The target is the toxin YafO from Salmonella enterica I.

Target sequence: MIRVCFAPEKTSINDVEKTYAIMLARYLSNERAISGYIGCWGGFERQTINANHIHKLHIKTPEETPWGKNIKQSDRKSDSFLIYASHYMFRNYYLFIGILHPDAHKRINQLLPGIISFSENNFQNRNERELRDLLCIS

Starting binder sequence: RRRRRYTDDDRAELDRLRRDEDVIDWIRRQVRRGKVRTVRDMRDLFDDVRDAYARHGAGRIPDEVWDVLAEEYNRIARR

Here is the predicted structure of the unmutated complex.
């Protein structure tokens, strides 16, 4: 069962975060119908091995028109990203990092070191018991 | 890429192993010998085990081996 978690200091989540975390959890569960707000998946260019567990999804923001069903995921490109991490050891745990909007392509490379550090300090260093303590959406 | 606490000879041994039980024993030996002490060491260990299985044509770490890696990770990362 896929668990999309938030960082330890996150004690509540707003409606936008909840909506996108649910869509992410469904995507990661390989549900056949991908939300129209979820688009192209990407990893980051090989800057460092430490980024290999950081992922992006192109997204439509709530104010935008979602992609039509006929547009395949790999063609669904935008300048807004949902950023998340996979856990190194516990394959059912993922970290919701955030939504990067606007100008995601221009901003992501400068933010990436901080995103990696955030994932390491708040998520990767946790064992399974500590991961269960995080606020998660299933 | 990153220097390991276990030696190149230990890594060469890993590459020769063909049975999952022997890989499990190798993993536990590295931890027991103090060659894997931090979460960063566990990442390196995971990568080496994954690469060994990829070189054998298996492609992925079997669930039994993954469970052992997770067990050791839980012990090392405990706070």
């Amino acid at each position: 069962m896929i668990r999309v978690c938030f960082a330890p200091e996150k004690t509540s989540i707003n409606d936008v975060e909840k909506t996108y975390a649910i869509m992410l959890a469904r995507y990661l569960s390989n549900e056949r119908a991908i939300s129209g707000y979820i688009g192209c998946w990407g990893g980051f260019e090989r800057q460092t091995i430490n980024a290999n567990h950081i992922h992006k999804l192109h997204i439509k923001t709530p104010e935008e028109t979602p992609w039509g069903k006929n547009i395949k995921q790999s063609d669904r490109k935008s300048d807004s990203f949902l950023i998340y991490a996979s856990h190194y050891m516990f394959r059912n745990y993922y970290l919701f990092i955030g939504i990067l909007h606007p100008d995601a392509h221009k901003r992501i490379n400068q933010l990436l070191p901080g995103i990696i550090s955030f994932s390491e300090n708040n998520f990767q260093n946790r064992n399974e018991r500590e991961l269960r303590d995080l606020l998660c959406i299933s | 890429r990153r220097r390991r606490r276990y030696t190149d000879d230990d890594r060469a041994e890993l590459d020769r192993l063909r049975r999952d039980e022997d890989v499990i024993d190798w993993i536990r030996r590295q931890v027991r010998r103090g060659k894997v002490r931090t979460v960063r060491d566990m990442r390196d260990l995971f990568d080496d085990v994954r690469d060994a299985y990829a070189r054998h044509g298996a492609g992925r770490i079997p669930d039994e081996v993954w469970d052992v890696l997770a067990e050791e990770y839980n012990r090392i990362a405990r706070r």

All structures and effects on binding described here come from computational prediction, not from laboratory measurement.

## Mutant 1: R1M + D63A

With R1M + D63A, predicted association with the target is disfavored relative to the starting design. Binder residue R1 lies in a loop and has no steady contact, whereas D63, in helix 4, forms a salt bridge with target R91. The mutant cannot be placed confidently on the target. Removing the acid is a plausible cause, although the two substitutions are not separated. The starting design remains the current lead.

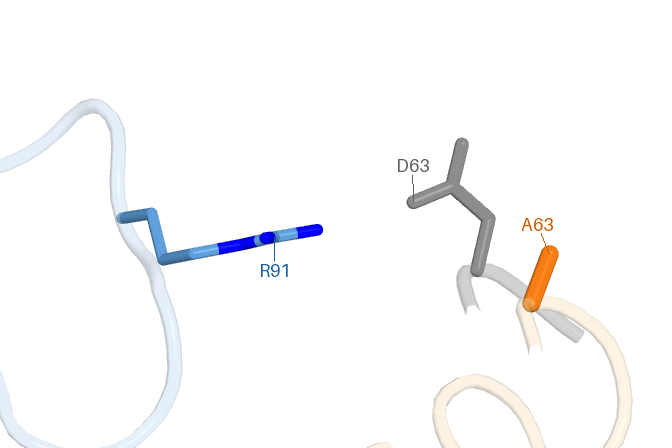
D63A is shown near target R91, with the old side chain in gray, the new one in orange and the target in blue. In every panel, a dashed line is a polar contact in that particular model; only those that persist from model to model count as bonds in the text.

## Mutant 2: M42L + L69F

M42L + L69F sharply reduces predicted affinity. Binder M42, in helix 3, only grazes target M89, while L69, in helix 4, packs against it. The mutant has no reliable pose. Both replacements are hydrophobic, so the trouble may be shape: leucine branches where methionine is slender, and phenylalanine is bulkier than leucine. Neither is kept.

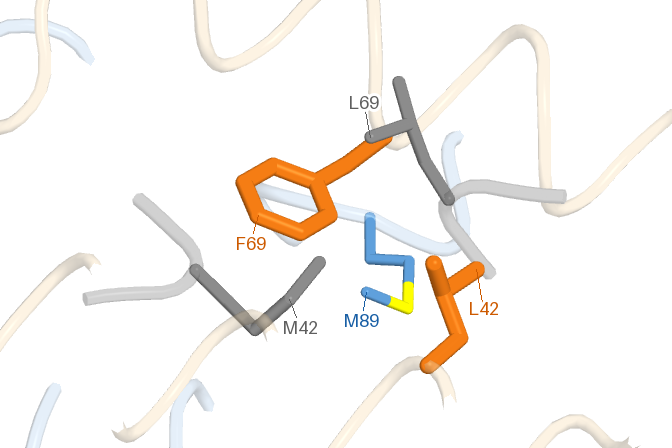
M42L + L69F is shown with target M89.

## Mutant 3: R43K + A77E

The modelled interaction benefits greatly from R43K + A77E. In binder helix 3, K43 keeps the arginine's packing on target Y88 but loses its salt bridge to E120. In the binder's terminal loop, A77 hardly reaches the target, whereas E77 packs on and hydrogen-bonds to N127 and forms a salt bridge with R129.

Elsewhere, binder D67 pairs with target R91 and binder N74 gains a hydrogen bond to E128. These gains appear to outweigh the loss of a hydrogen bond from binder Y73 to the Q124 backbone and the approach of binder R60 to the like-charged R91. The pair shares the credit, and this mutant becomes the current lead.

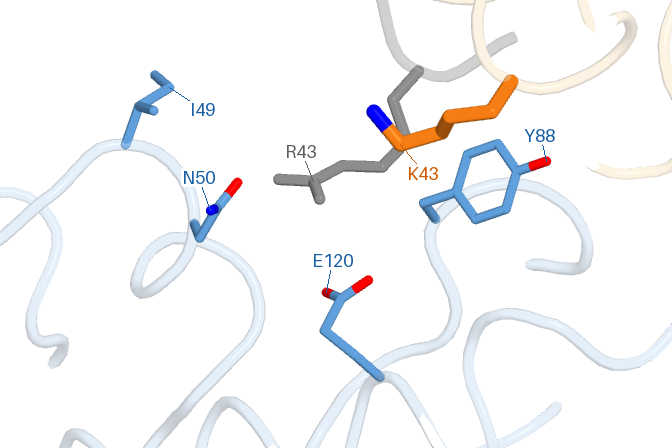
R43K is shown with target I49, N50, Y88 and E120.

## Mutant 4: E77H

E77H leaves predicted target engagement far below that of the current lead. Histidine still packs on target N127, but the hydrogen bond and the R129 salt bridge disappear, as does binder D67's bridge to R91. A new hydrogen bond from binder K43 to N125 does not compensate. The glutamate's charge and hydrogen bonding seem to matter more than contact alone, and E77 stays.

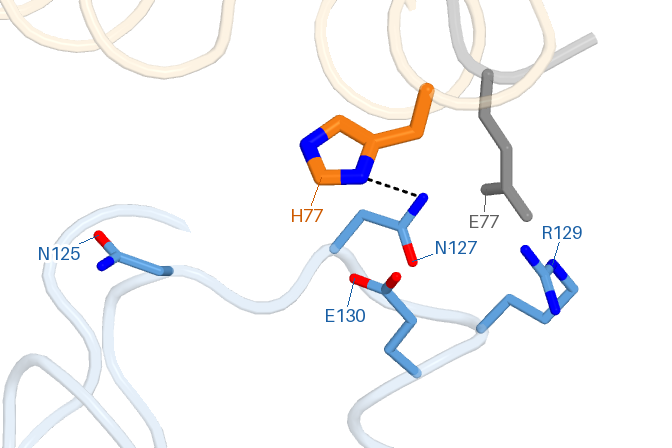
E77H is shown with target N125, N127, R129 and E130.

## Mutant 5: K43L + Y73R

The prediction for K43L + Y73R points to a large loss of affinity. In the current lead, binder K43 rests on target Y88, and Y73, in helix 4, lies against M89, F90 and N127. The mutant yields no trustworthy pose. Putting a flexible cation in place of a ring beside hydrophobic residues could be costly, but K43L may also contribute. Both are dropped.

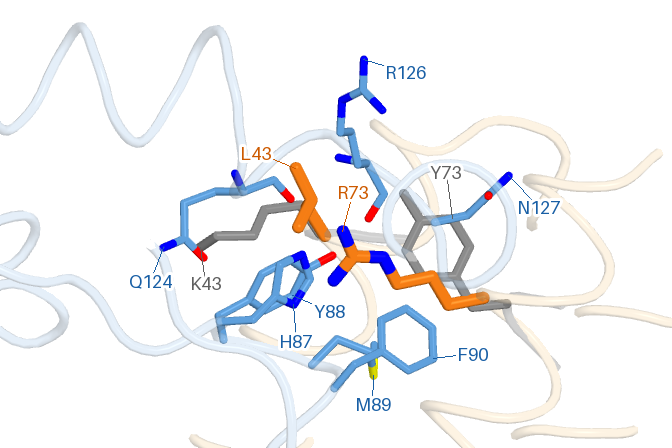
K43L + Y73R is overlaid on the earlier pose, near target Y88, M89, F90 and N127.

## Mutant 6: M42V

For the binder carrying M42V, association is predicted to be strongly disfavored. M42 packs on target M89 in the current lead, and the shorter valine makes no steady contact. The binder shifts: its R50 meets target N52, and its D51 and R55 meet I49. Meanwhile binder W66 and L69 lose their hold on M89, and D67 its bridge to R91. Methionine's reach probably helps seat the binder, and it is retained.

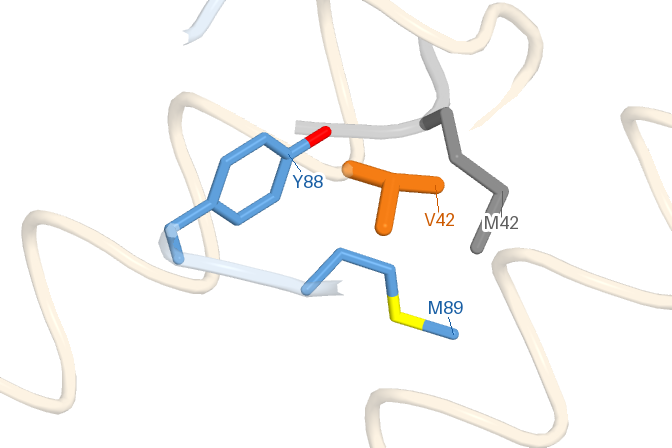
M42V is shown with target Y88 and M89.

## Mutant 7: A70R

A70R lowers predicted affinity. Binder A70, in helix 4, packs on target M89 and F90. Arginine touches both too, but the pose moves. Binder M42 and F46 leave M89, binder R50 contacts target I49 and N50, and binder D47 comes close to the like-charged E120. The larger side chain seems to fit only by displacing the binder, so alanine stays.

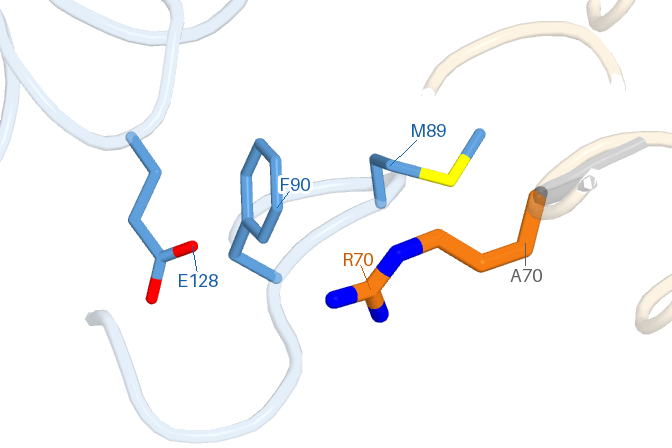
A70R is shown with target M89, F90 and E128, with the old binder overlaid on the new pose.

## Mutant 8: Y73H

The predicted interaction benefits from Y73H. Histidine keeps the tyrosine's packing on target M89, F90 and N127, adds packing on Y88, and hydrogen-bonds to Y88 and the R126 backbone. A smaller ring with polar nitrogens appears well suited to bridging these two target loops.

Binder V39 also gains packing on Y88, N74 on N127, and R40 forms a salt bridge with E120. The bridges from binder D63 and D67 to target R91 are lost, yet the mutant becomes the current lead.

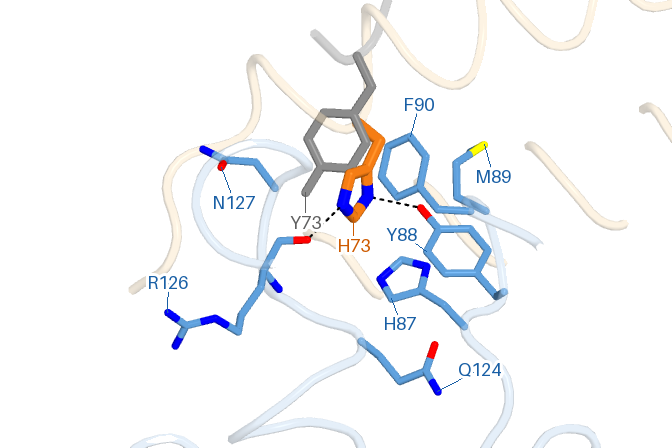
Y73H is shown with target Y88, M89, F90, R126 and N127.

## Mutant 9: R40A + A70Q

With R40A + A70Q, modelled target engagement falls steeply, and no dependable pose emerges. The first substitution removes the charge in binder helix 3 that pairs with target E120. The second puts a longer, polar side chain against M89 and F90. Either could be responsible, and neither is carried forward.

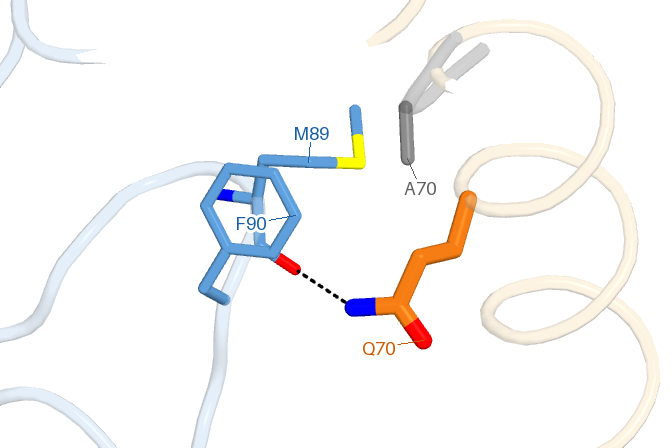
A70Q is shown with target M89 and F90.

## Mutant 10: F46M + L69F

F46M + L69F probably means much weaker binding, going by the prediction. Binder F46, in helix 3, packs on target Y88 and M89, and L69 also meets M89. The mutant's placement is uncertain. L69F has now appeared in two unfavorable pairs, which suggests crowding at M89 without isolating it. The current lead stands.

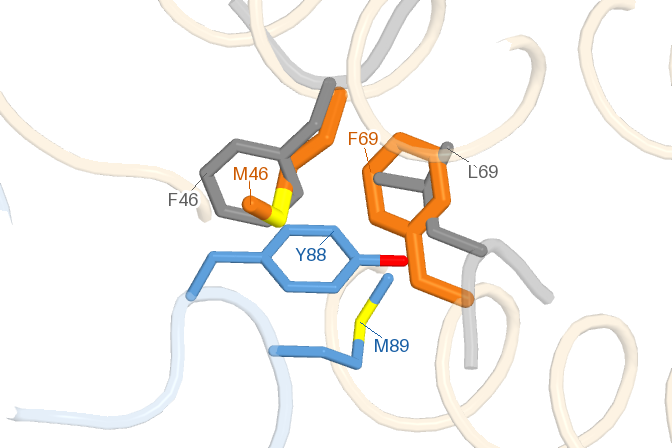
F46M + L69F is shown with target Y88 and M89.

## Mutant 11: H73G

H73G strongly disfavors predicted association and leaves no confident binding geometry. Glycine removes the ring that packs on both target loops and hydrogen-bonds to Y88 and the R126 backbone. It also tends to destabilize helices, so the cost may extend beyond lost contacts. H73 is kept.

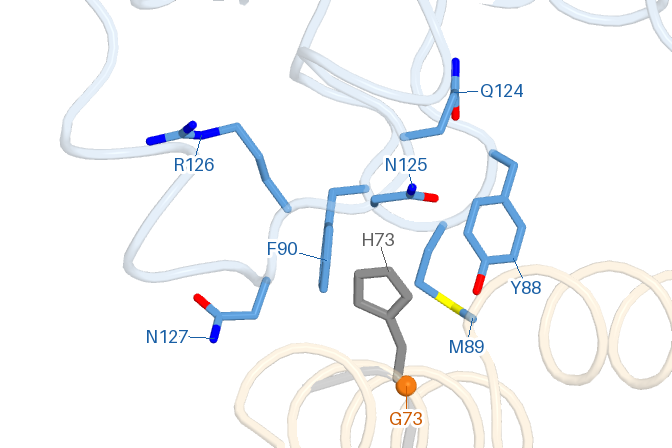
H73G is overlaid on the earlier pose, near target Y88, M89, F90, R126 and N127.

## Mutant 12: R40Y

R40Y greatly reduces computed affinity, and the binder is no longer reliably placed. Tyrosine cannot reproduce the arginine's salt bridge with target E120. Lost charge pairing is a reasonable explanation, though the ring may also fit poorly. R40 remains.

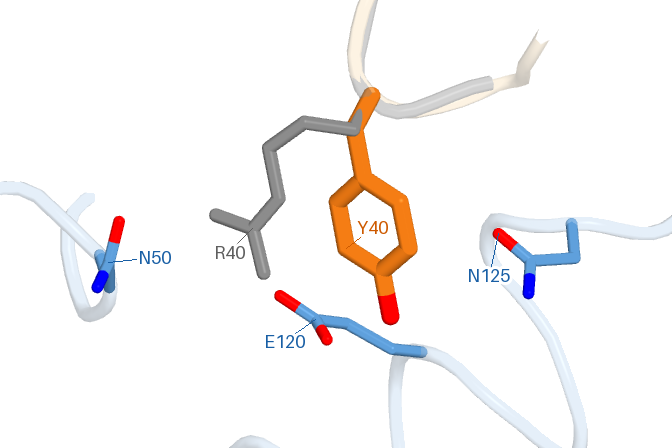
R40Y is overlaid on the earlier pose, near target N50, E120 and N125.

## Mutant 13: R40Q + H73L

The modelled interaction suffers badly with R40Q + H73L. Glutamine lacks the charge to pair with target E120, and leucine cannot make histidine's hydrogen bonds to Y88 and the R126 backbone. With no credible pose and two simultaneous changes, the loss cannot be apportioned. Both are discarded.

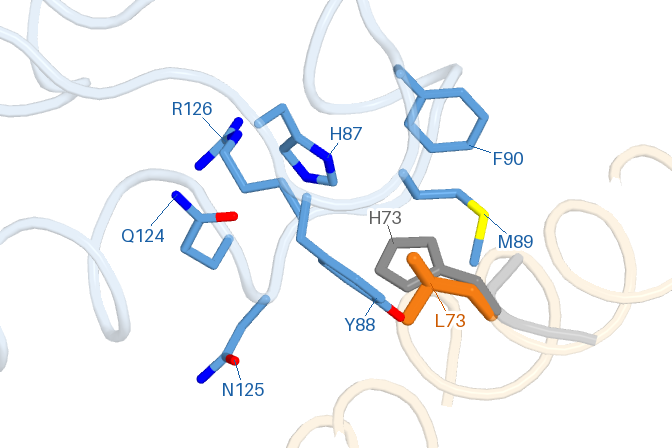
H73L is overlaid on the earlier pose, near target Y88, M89, F90 and R126.

## Mutant 14: M42Q

Under M42Q, predicted target engagement is much reduced, with no reliable pose. Glutamine has roughly methionine's length but brings a polar amide to the contact with target M89. Together with M42V, this suggests that the position needs both reach and nonpolar character. M42 stays.

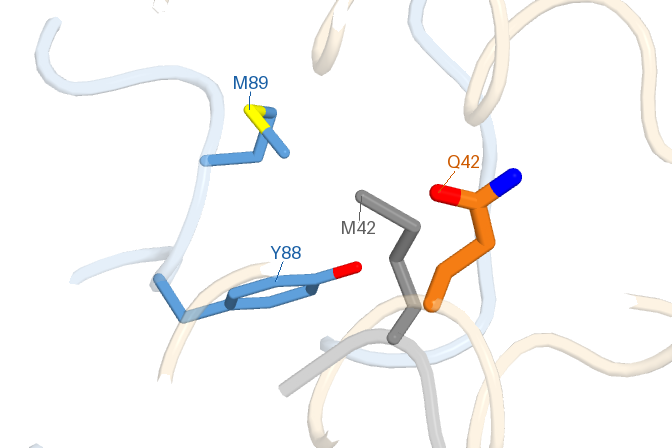
M42Q is shown with target Y88 and M89.

## Mutant 15: V39L

For V39L, the computed result indicates a large drop in affinity. Binder V39, in helix 3, packs on target Y88 and N125. Leucine is also hydrophobic but extends farther, and the mutant cannot be positioned with confidence. The space may simply be too tight, so valine is retained.

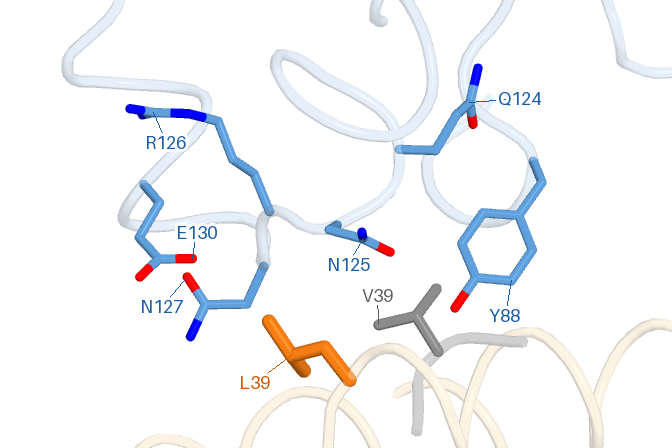
V39L is shown with target Y88, N125 and neighboring residues.

## Mutant 16: A70I

The binder carrying A70I is predicted to associate far less favorably than the current lead, and its pose is uncertain. Isoleucine might seem a good match for target M89 and F90. However, charged, polar and hydrophobic replacements for A70 have all fared worse, the polar one as part of a pair. Size is the likeliest common problem, and A70 stays.

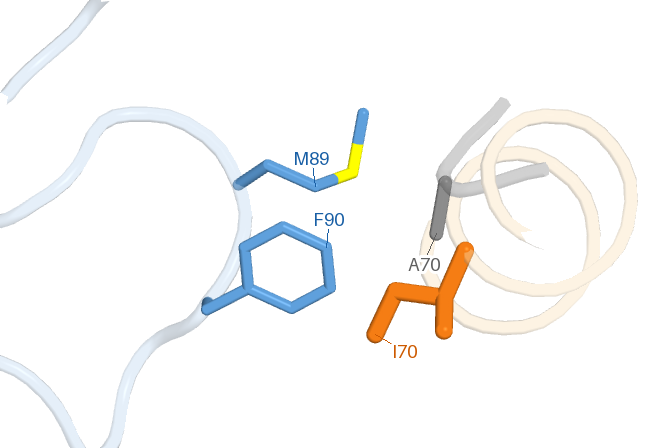
A70I is shown with target M89 and F90.

## Mutant 17: H73I

H73I causes a steep decline in predicted affinity and gives no dependable pose. Isoleucine offers hydrophobic surface to target M89 and F90, but neither a flat ring nor side-chain hydrogen bonds. Only tyrosine and histidine have supported a confident pose here, suggesting that a polar ring is what fits. Histidine is kept.

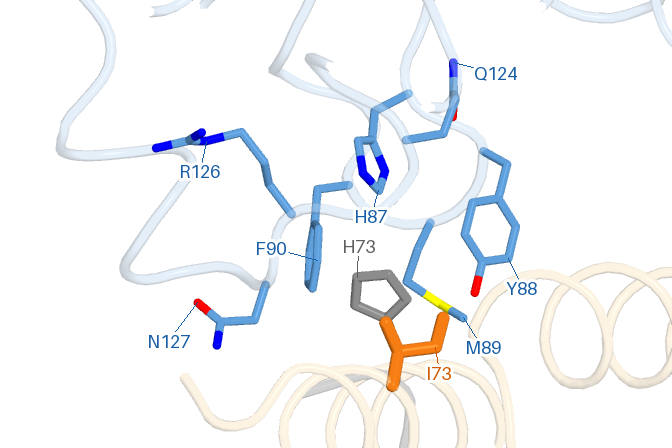
H73I is overlaid on the earlier pose, near target Y88, M89, F90, R126 and N127.

## Mutant 18: D63I

The computed interaction suffers greatly from D63I. In the current lead, binder D63 only brushes target R91, and isoleucine has no steady contact. Binder W66 gains packing on M89, but V39 loses Y88, R40 loses E120 and H73 loses M89. The local contacts do not explain such widespread changes. D63 remains.

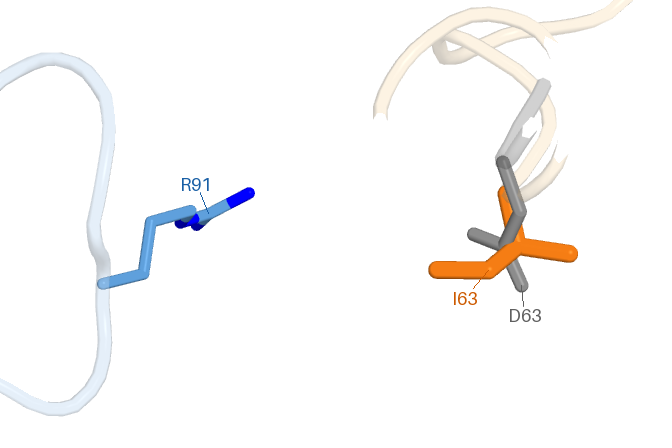
D63I is shown with target R91.

## Mutant 19: F46L

F46L improves predicted target engagement. Leucine keeps the packing on target Y88 and gives up the phenylalanine's contact with M89. Binder M42 now packs on Y88, and W66 on M89. The smaller side chain may let its neighbors settle more closely around this loop. The substitution is kept.

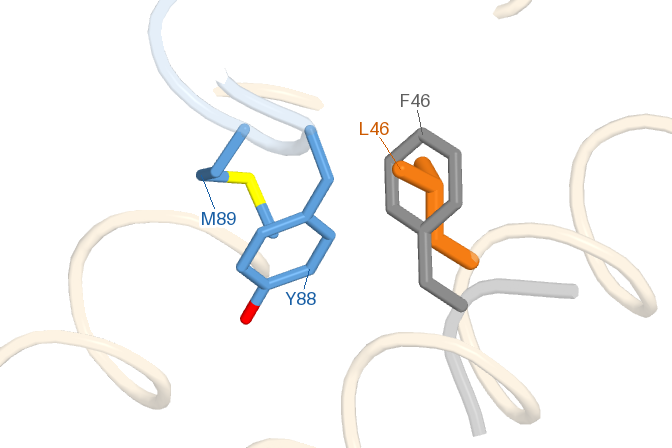
F46L is shown with target Y88 and M89.

## What the target wants from a binder

The best design overall carries R43K + F46L + Y73H + A77E. It has a confidently modelled interface and is predicted to bind far better than the starting design.

Final binder sequence: RRRRRYTDDDRAELDRLRRDEDVIDWIRRQVRRGKVRTVRDMKDLLDDVRDAYARHGAGRIPDEVWDVLAEEHNRIERR

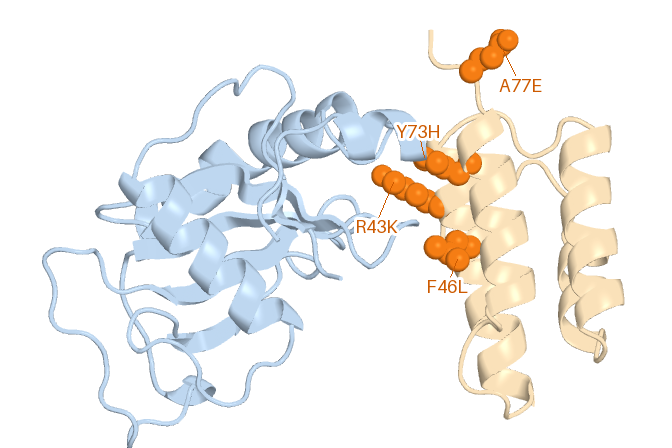
The final complex is shown with the target in pale blue, the binder in pale orange and the side chains that differ from the start as orange spheres.

The predictions favor close packing around the target's Y88–M89–F90 loop. From binder helix 3, Y88 is met by a compact V39, a long nonpolar M42, K43 and a medium-sized L46. From helix 4, W66 packs on target M89 and R91 and hydrogen-bonds to the M89 backbone, L69 packs on M89, and a small A70 lies against M89 and F90. Binder position 73 favors a polar ring, with histidine linking this loop to target R126 and N127.

Around that core, the predictions favor complementary polar groups. In the final model, binder K43 pairs with target E120, N74 hydrogen-bonds to E128, and R78 pairs with E130. Binder R40, D63 and E77 are not among the steady final contacts, but each was preferred to the replacements tried in earlier designs.

The predictions disfavor extra bulk at binder positions 39 and 70, and possibly 69, along with a short or polar side chain at 42, loss of the ring at 73, and loss of charge at 40, 63 or 77. Added hydrophobicity alone does not appear to help, and fit around the target's loops seems to matter more.